Mutations in a minibinder against a response regulatory domain

An aspartate ringed by binder side chains, both basic and hydrophobic, was the most distinctive residue of the site. It lay in a helix of the target, a response regulatory domain-containing protein from unclassified Candidatus Omnitrophota, beside nonpolar surface and a nearby loop. Nothing was tested at the bench, and all structures and effects on binding are computed predictions.

Target sequence: MNKILVIDDDQDLAEIIKAVLEYVGYSVLVSHEAKDGIIKAKEQKPDLILLDIVLPGMDGPEATKILKSENITKDIPVIFLTGLVSNEDTGSGLGSINIDGVEYQNIAKPFENEKLLEIIRSVLG

Starting binder, 64 residues: QSPDESLREAYERFKRKAEQGERISRAALSMFEEYLDILRKSPKLRELYRKALKVYEIFKRRAQ

Modelled complex:
């Protein structure tokens, strides 16, 4: 069973995502801030991190740099969750975000279950 | 825990928030619609769907 960590300060959204993903067979952990999310990533070693790009305090890009700097978390794939209406805000192209020369997939909120699951499967197999 | 239990726990969380007069974000409201679609498509979750739909309508109204 693949394990997914969701890091999003919107607690209501994160809990609905958790319920949907658990229904289809994933194990899901939720964190509402980046520092807690990094701790859970180290302790629980999820197979995938869904990470909100906008977080209070340490934001998504900052958290990603830390995750990629450490051997125990650097290989965990990260997919970003973005704002409500568009992925066109990225400087590297539609549906991706570039951090330190590395491209990451993103998903615009709100997202349909089918598209969420499709992107997760593309990363986890 | 079983997949159905996760859906029931989500309902109980949001039922309590609705009873307490709380609001949820537009993103959460939209994701709630996807959650409702799962409930609607499962015959054994029909009663849960009806209850969750009432909770959704409360949040939808508050979001206006």
């Amino acid at each position: 069973m693949n394990k997914i960590l969701v890091i999003d300060d919107d607690q209501d959204l994160a809990e609905i995502i958790k319920a949907v993903l658990e229904y289809v067979g994933y194990s899901v952990l939720v964190s509402h801030e980046a520092k807690d999310g990094i701790i859970k990533a180290k302790e629980q070693k999820p197979d995938l991190i869904l990470l909100d790009i906008v977080l209070p305090g340490m934001d998504g890009p900052e958290a990603t740099k830390i995750l990629k700097s450490e051997n125990i978390t650097k290989d965990i794939p990260v997919i970003f969750l973005t704002g409500l209406v568009s992925n066109e805000d990225t400087g590297s192209g539609l549906g991706s975000i570039n951090i330190d020369g590395v491209e990451y997939q993103n998903i615009a909120k709100p997202f349909e279950n089918e598209k969420l699951l499709e992107i997760i499967r593309s990363v986890l197999g | 825990q079983s997949p159905d239990e996760s859906l029931r726990e989500a309902y109980e969380r949001f039922k309590r928030k609705a009873e307490q007069g709380e609001r949820i974000s537009r993103a959460a409201l939209s994701m709630f619609e996807e959650y409702l679609d799962i409930l609607r498509k499962s015959p054994k979750l029909r009663e849960l769907y009806r209850k969750a739909l009432k909770v959704y309508e409360i949040f939808k109204r508050r979001a206006q």

Each mutant was made from the best design so far and compared with it. Residues belong to the binder unless assigned to the target.

The first mutant was A28->I, in helix 2, where the alanine lay against target D12 and L13. It ranked lower. Isoleucine kept both neighbors, but I24 lost target D12, S25 its hydrogen bond to target D10, and S30 its contact with target P110. Despite some gains elsewhere, the extra bulk probably disturbed a close fit.

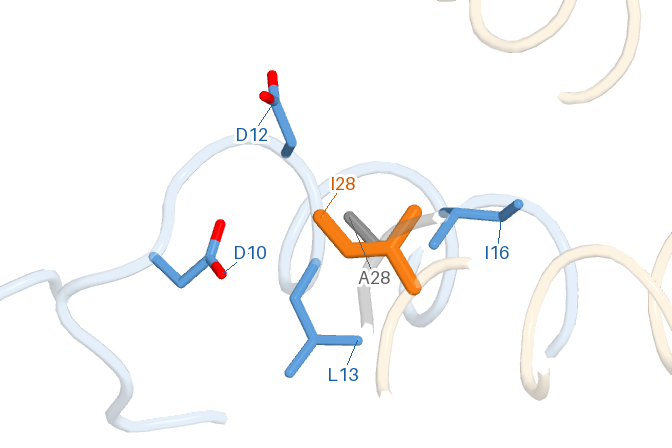
A28->I near target D10, D12, L13 and I16, with the old side chain gray, the new one orange and target residues blue. Dashes in these pictures mark polar contacts in a single prediction; some don't hold up in repeat predictions, and the text doesn't count them.

R23->M replaced a loop arginine that only grazed target D12. The mutant ranked about level and was not kept. Methionine was just as peripheral, suggesting that this charge contributed little.

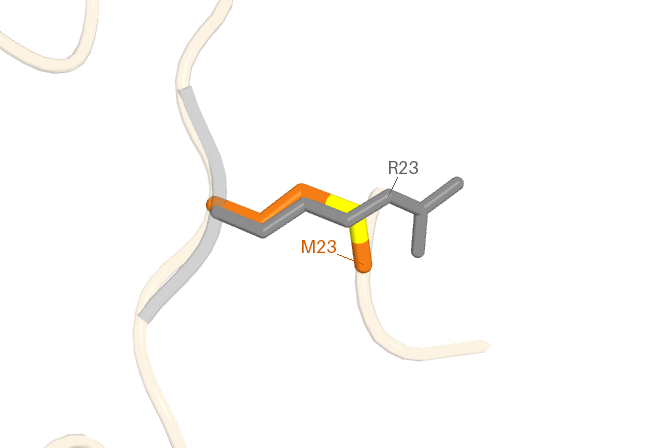
R23->M, with no target residue near enough to draw.

A27->E/M31->K/E34->D/I38->L altered helix 2. A27 had skimmed target L13 and L84, M31 lay on target L13, I16, V20 and F111, E34 met target E112 and hydrogen-bonded to N113, and I38 covered target V20 and Y23. The set was predicted to be severely damaging, and no reliable complex emerged. Placing lysine among nonpolar residues may have been costly, but no mutation was isolated.

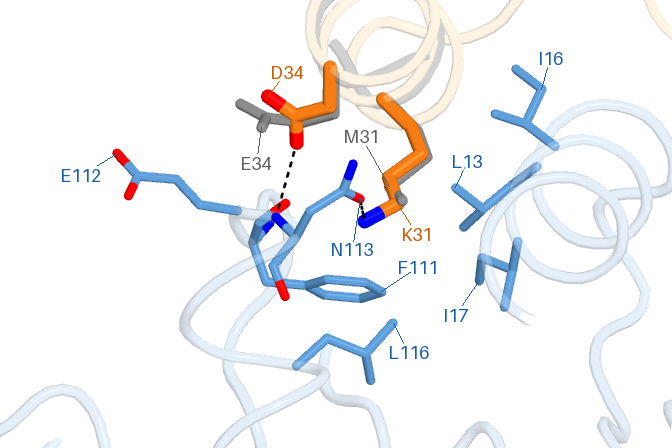
M31->K and E34->D with target L13, I16, I17, F111, E112, N113 and L116.

In helix 1, S6->I removed a hydroxyl that hydrogen-bonded to target E22. This ranked far lower. Isoleucine touched target A19 and E22 but could not make the bond, and L7 lost target A19. A small polar residue seemed better suited here.

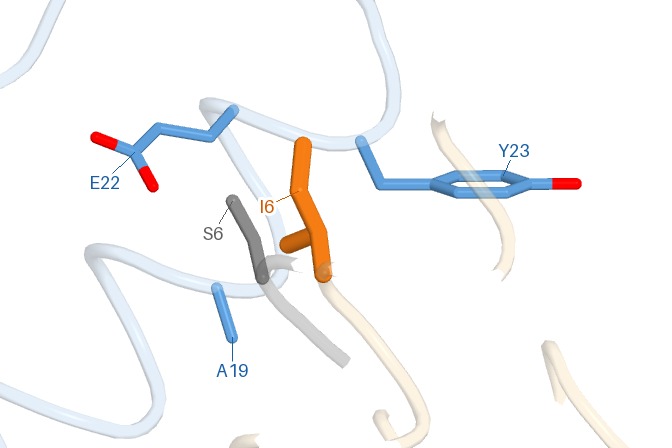
S6->I beside target A19, E22 and Y23.

M31->Q put an amide in place of the methionine resting on target L13, I16, V20 and F111. It was computed to be favorable and became the best design so far. Glutamine gave up target V20, kept the others, reached target P110 and hydrogen-bonded to the backbone of target F111. That bond likely explains the gain, since glutamine can satisfy a backbone polar group while packing much like methionine. Meanwhile, S6 switched its hydrogen bonding to the backbone of target A19 and Y23, and E9 came near the like-charged target E22.

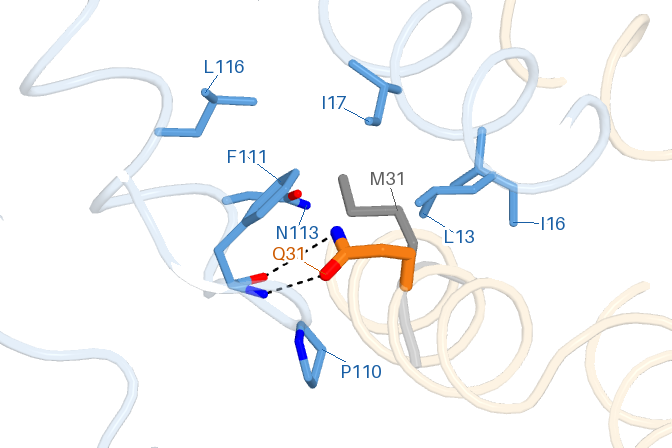
M31->Q among target L13, I16, I17, P110, F111, N113 and L116.

A28->E introduced an acid where alanine met target D12 and L13. The mutant ranked much lower and had no dependable binding pose. Crowding, compounded by repulsion from target D10 and D12, is a plausible cause.

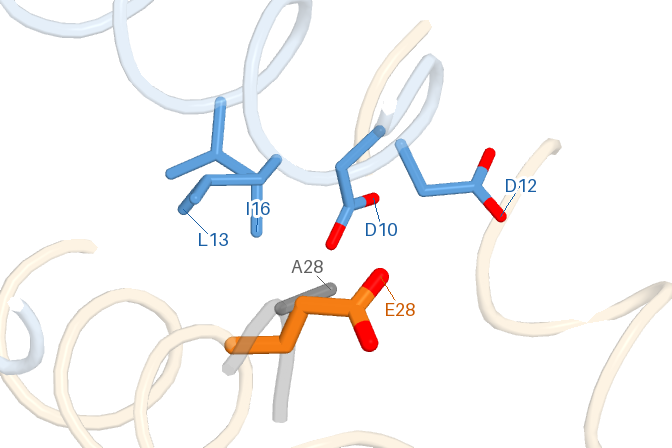
A28->E with target D10, D12, L13 and I16.

Next came E9->R/A27->S/S30->F/R62->L. E9 sat near target E22, A27 brushed target D10 and L13, S30 touched target P110, and R62 in helix 3 had no lasting contact. The combination was predicted to be advantageous, and all four mutations were carried forward. R9 turned a likely repulsion into a salt bridge with target E22, and F30 spread over target P110 and F111. S27 stayed marginal and L62 made no stable contact. The charge reversal and the ring are both plausible contributors, though their effects were not separated.

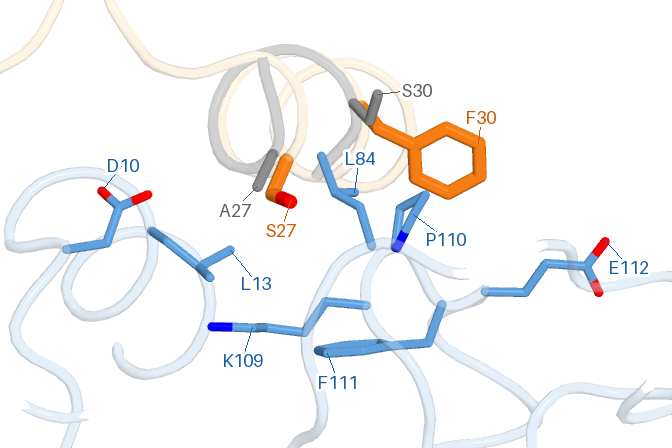
S30->F and A27->S with target D10, L13, L84, K109, P110, F111 and E112.

R9->K/F14->Y/R23->L/F30->L changed the bridge to target E22, the ring on target D12 and I16, the peripheral loop arginine, and the ring on target P110 and F111. It was computed to be highly unfavorable. With no trustworthy pose, contacts could not explain the result, though even the conservative replacements altered reach, polarity or shape.

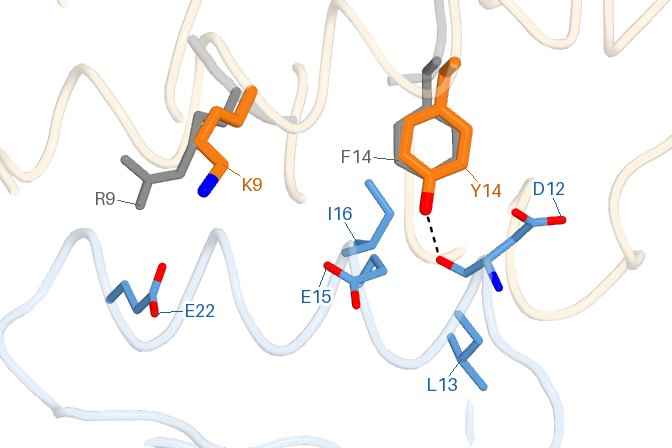
F14->Y and R9->K near target D12, L13, E15, I16 and E22.

In S6->F/L7->V/R9->K/S25->K, the old residues had bonded to the backbone of target A19 and Y23 (S6), rested on target Y23 (L7), paired with target E22 (R9) and hydrogen-bonded to target D10 (S25). The mutant fell far below the best design so far. F6 lay on target E15, I16 and A19, while V7 and K9 lost steady contact and K25 hardly reached target D10. Helix 1 appeared to have shifted, perhaps to accommodate the ring.

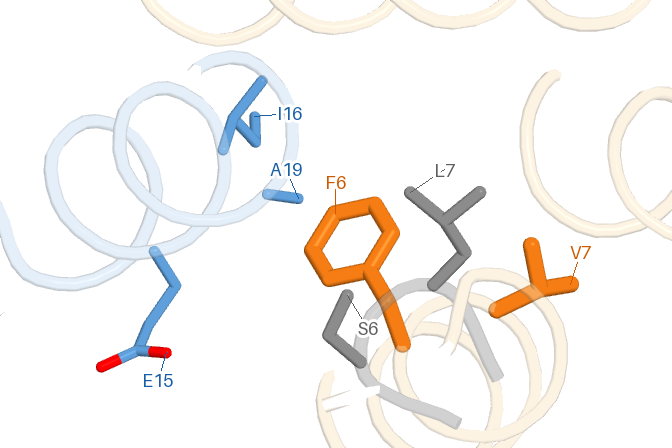
S6->F and L7->V with target E15, I16 and A19, the old binder superposed on the new pose.

F14->V/F30->L/E34->K/I38->T replaced both rings just described, the glutamate hydrogen-bonded to target N113, and the isoleucine on target V20 and Y23. It ranked lower. V14 left the interface, L30 lost target F111 and T38 lost target V20. New salt bridges from K34 to target E112 and K41 to target E114, and a hydrogen bond from T38 to target N113, apparently did not repay the lost packing.

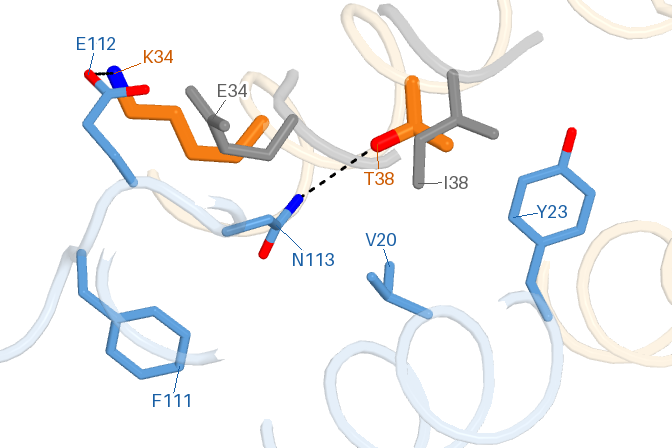
E34->K and I38->T near target V20, Y23, F111, E112 and N113.

R9->E/I24->L/R26->P/I38->M involved the bridge to target E22, a loop contact with target D12, an arginine without steady contact, and the packing on target V20 and Y23. The outcome was computed to be unfavorable. L24 and M38 kept their partners, but the bridge vanished and S6 traded its bonds to the target backbone for one to target E22. Those losses may be responsible, as may the proline in helix 2.

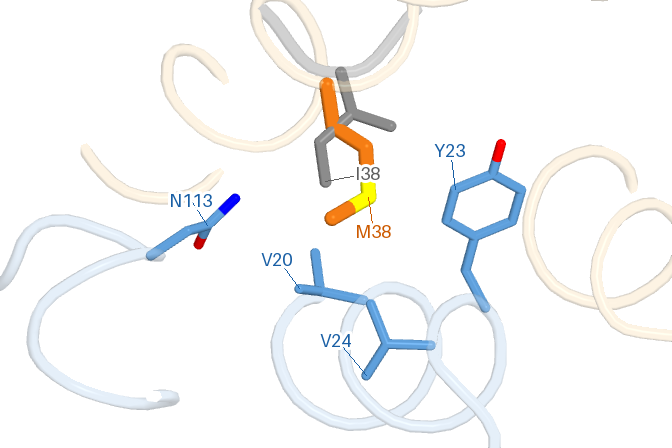
I38->M with target V20, Y23, V24 and N113.

A28->L again replaced the alanine facing target D12 and L13. It was predicted to be strongly damaging. Leucine touched the same pair, but I24 lost target D12 and S6 its bonds to the target backbone. All three larger residues had fared worse than alanine, pointing to a lack of room.

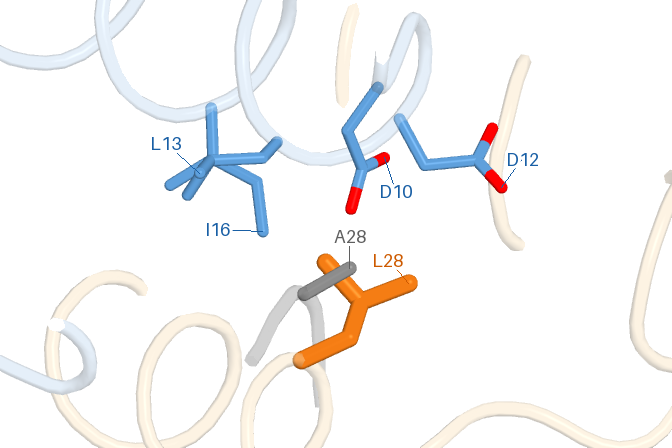
A28->L against target D10, D12, L13 and I16.

F30->M exchanged the ring on target P110 and F111 for a flexible chain. This mutant ranked lower. Methionine retained only target P110, as leucine had, suggesting that the broad aromatic face was needed to span both.

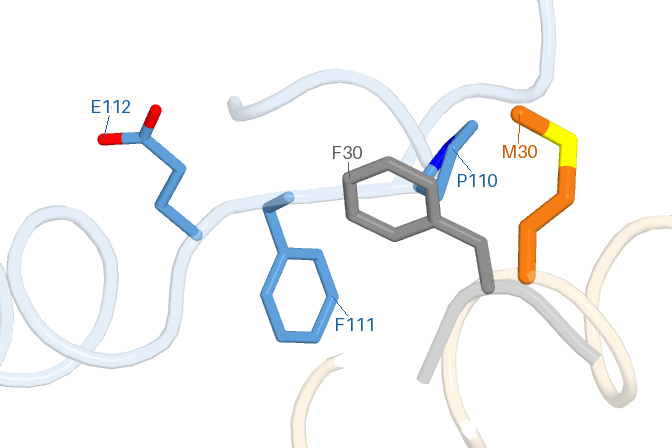
F30->M beside target P110, F111 and E112.

R9->K/F30->L/E34->A/I38->K changed the residues contacting, in order, target E22, P110 and F111, E112 and N113, and V20 and Y23. The prediction was strongly unfavorable. K9 formed no bridge, L30 missed target F111, A34 kept just its backbone bond to target N113, and K38 missed target V20. The losses probably added up.

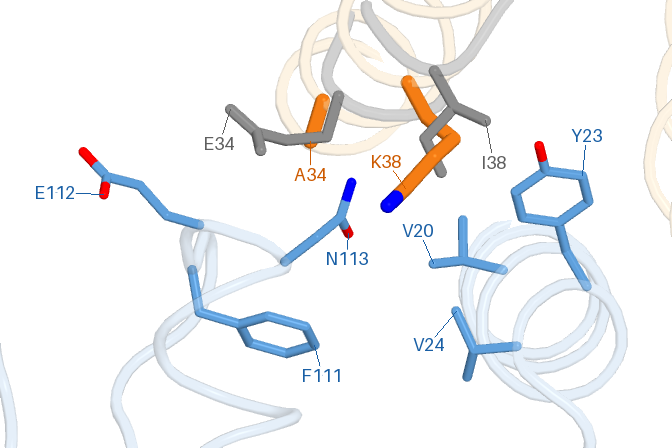
I38->K and E34->A with target V20, Y23, V24, F111, E112 and N113.

I24->A shortened the loop residue that leaned on target D12. It ranked far lower. Alanine scarcely reached the aspartate, and E34 lost its backbone bond to target N113. The isoleucine may also brace the loop and position helix 2, which would account for so large an effect.

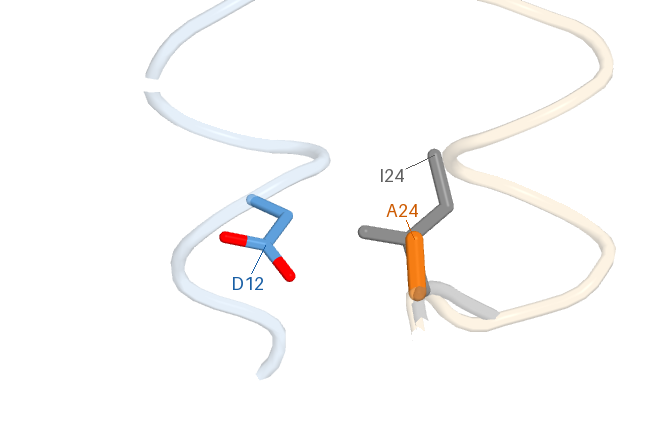
I24->A next to target D12.

P3->R replaced a proline at the start of helix 1 that by now only brushed target Y23. It was predicted to be very damaging. Arginine packed against the tyrosine, but S6 lost its packing on target A19 and its bond to the backbone of target Y23. Proline may have helped set the helix end in place.

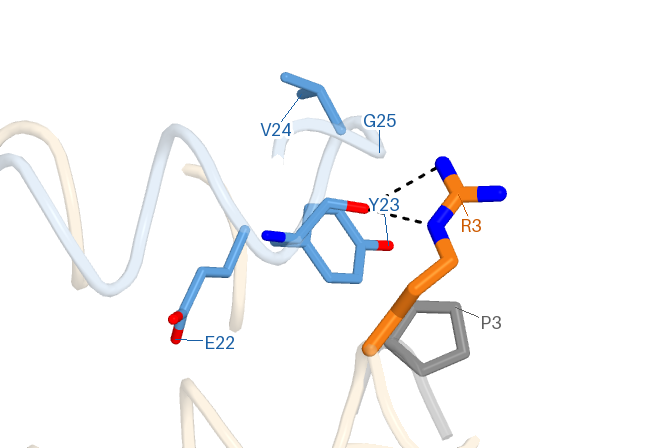
P3->R near target E22, Y23, V24 and G25.

D4->Y/R9->V/F14->A/F32->K altered a slight contact with target Y23, the bridge to target E22, and two rings on target I16, of which F14 also met target D12. The mutant ranked much lower, and its placement on the target was uncertain. Stripping the cover from target I16 is one possible reason.

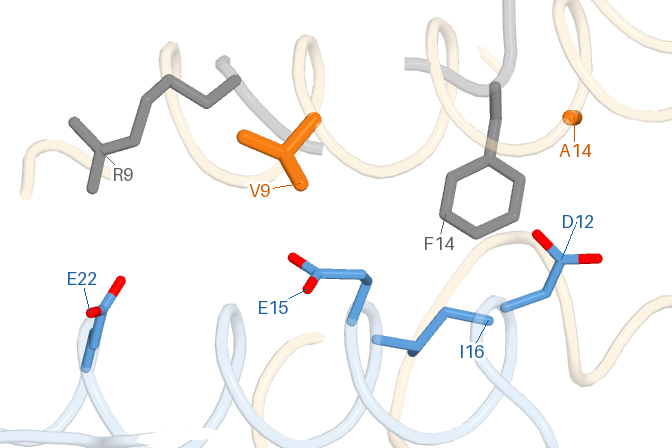
F14->A and R9->V with target D12, E15, I16 and E22, the mutant superposed on the earlier design's pose.

S27->G removed a side chain lying loosely near target L13, L84, K109 and P110. It was predicted to be tolerated, with no clear change, and S27 was retained. Glycine grazed only target L13, so those light contacts seemed to matter little.

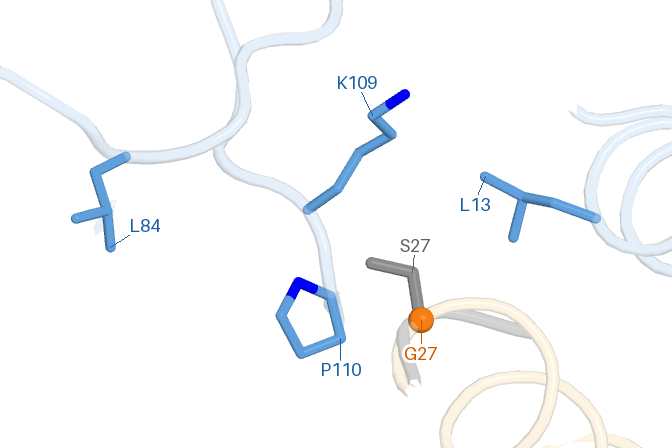
S27->G with target L13, L84, K109 and P110.

L7->F/F14->R/E34->L/I38->Y replaced both aliphatic residues on target Y23, the ring on target D12 and I16, and the glutamate bonded to target N113. It was computed to be markedly unfavorable, and no credible pose was found. Added bulk, lost hydrogen bonding and a charge beside target I16 could each have contributed.

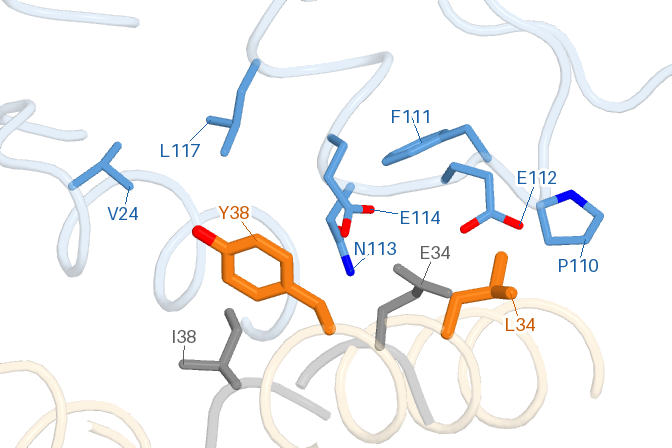
E34->L and I38->Y near target V24, P110, F111, E112, N113, E114 and L117.

The best design overall was E9->R/A27->S/S30->F/M31->Q/R62->L. It ranked far higher than the starting binder, and its interface was predicted with confidence.

Final binder: QSPDESLRRAYERFKRKAEQGERISRSALFQFEEYLDILRKSPKLRELYRKALKVYEIFKRLAQ

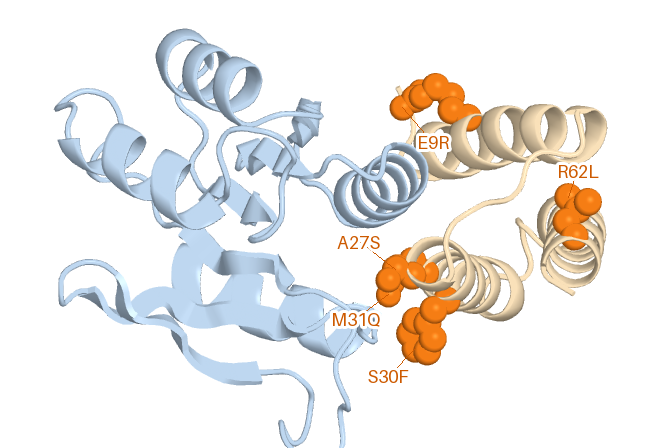
The final complex, with the target pale blue, the binder pale orange and side chains differing from the start as orange spheres.

For this target, the predictions favor glutamine at binder position 31, bonded to the backbone of target F111, and an aromatic ring at 30 across target P110 and F111. They also favor alanine at 28 against target D12 and L13, a sizeable hydrophobic residue at 24, a small hydrogen-bonding serine at 6, and proline at 3. Support is less direct for R9 opposite target E22, F14 and F32 on target I16, L7 and I38 around target Y23, E34 at target N113, and S25 at target D10, which were changed only in combination. R13 and K17 formed salt bridges with target D12 but were never varied. Positions 23 and 27 appeared permissive. The changes to avoid are bulk at 6 or 28, acid at 28, truncation at 24, and trading nonpolar packing for extra charged contacts.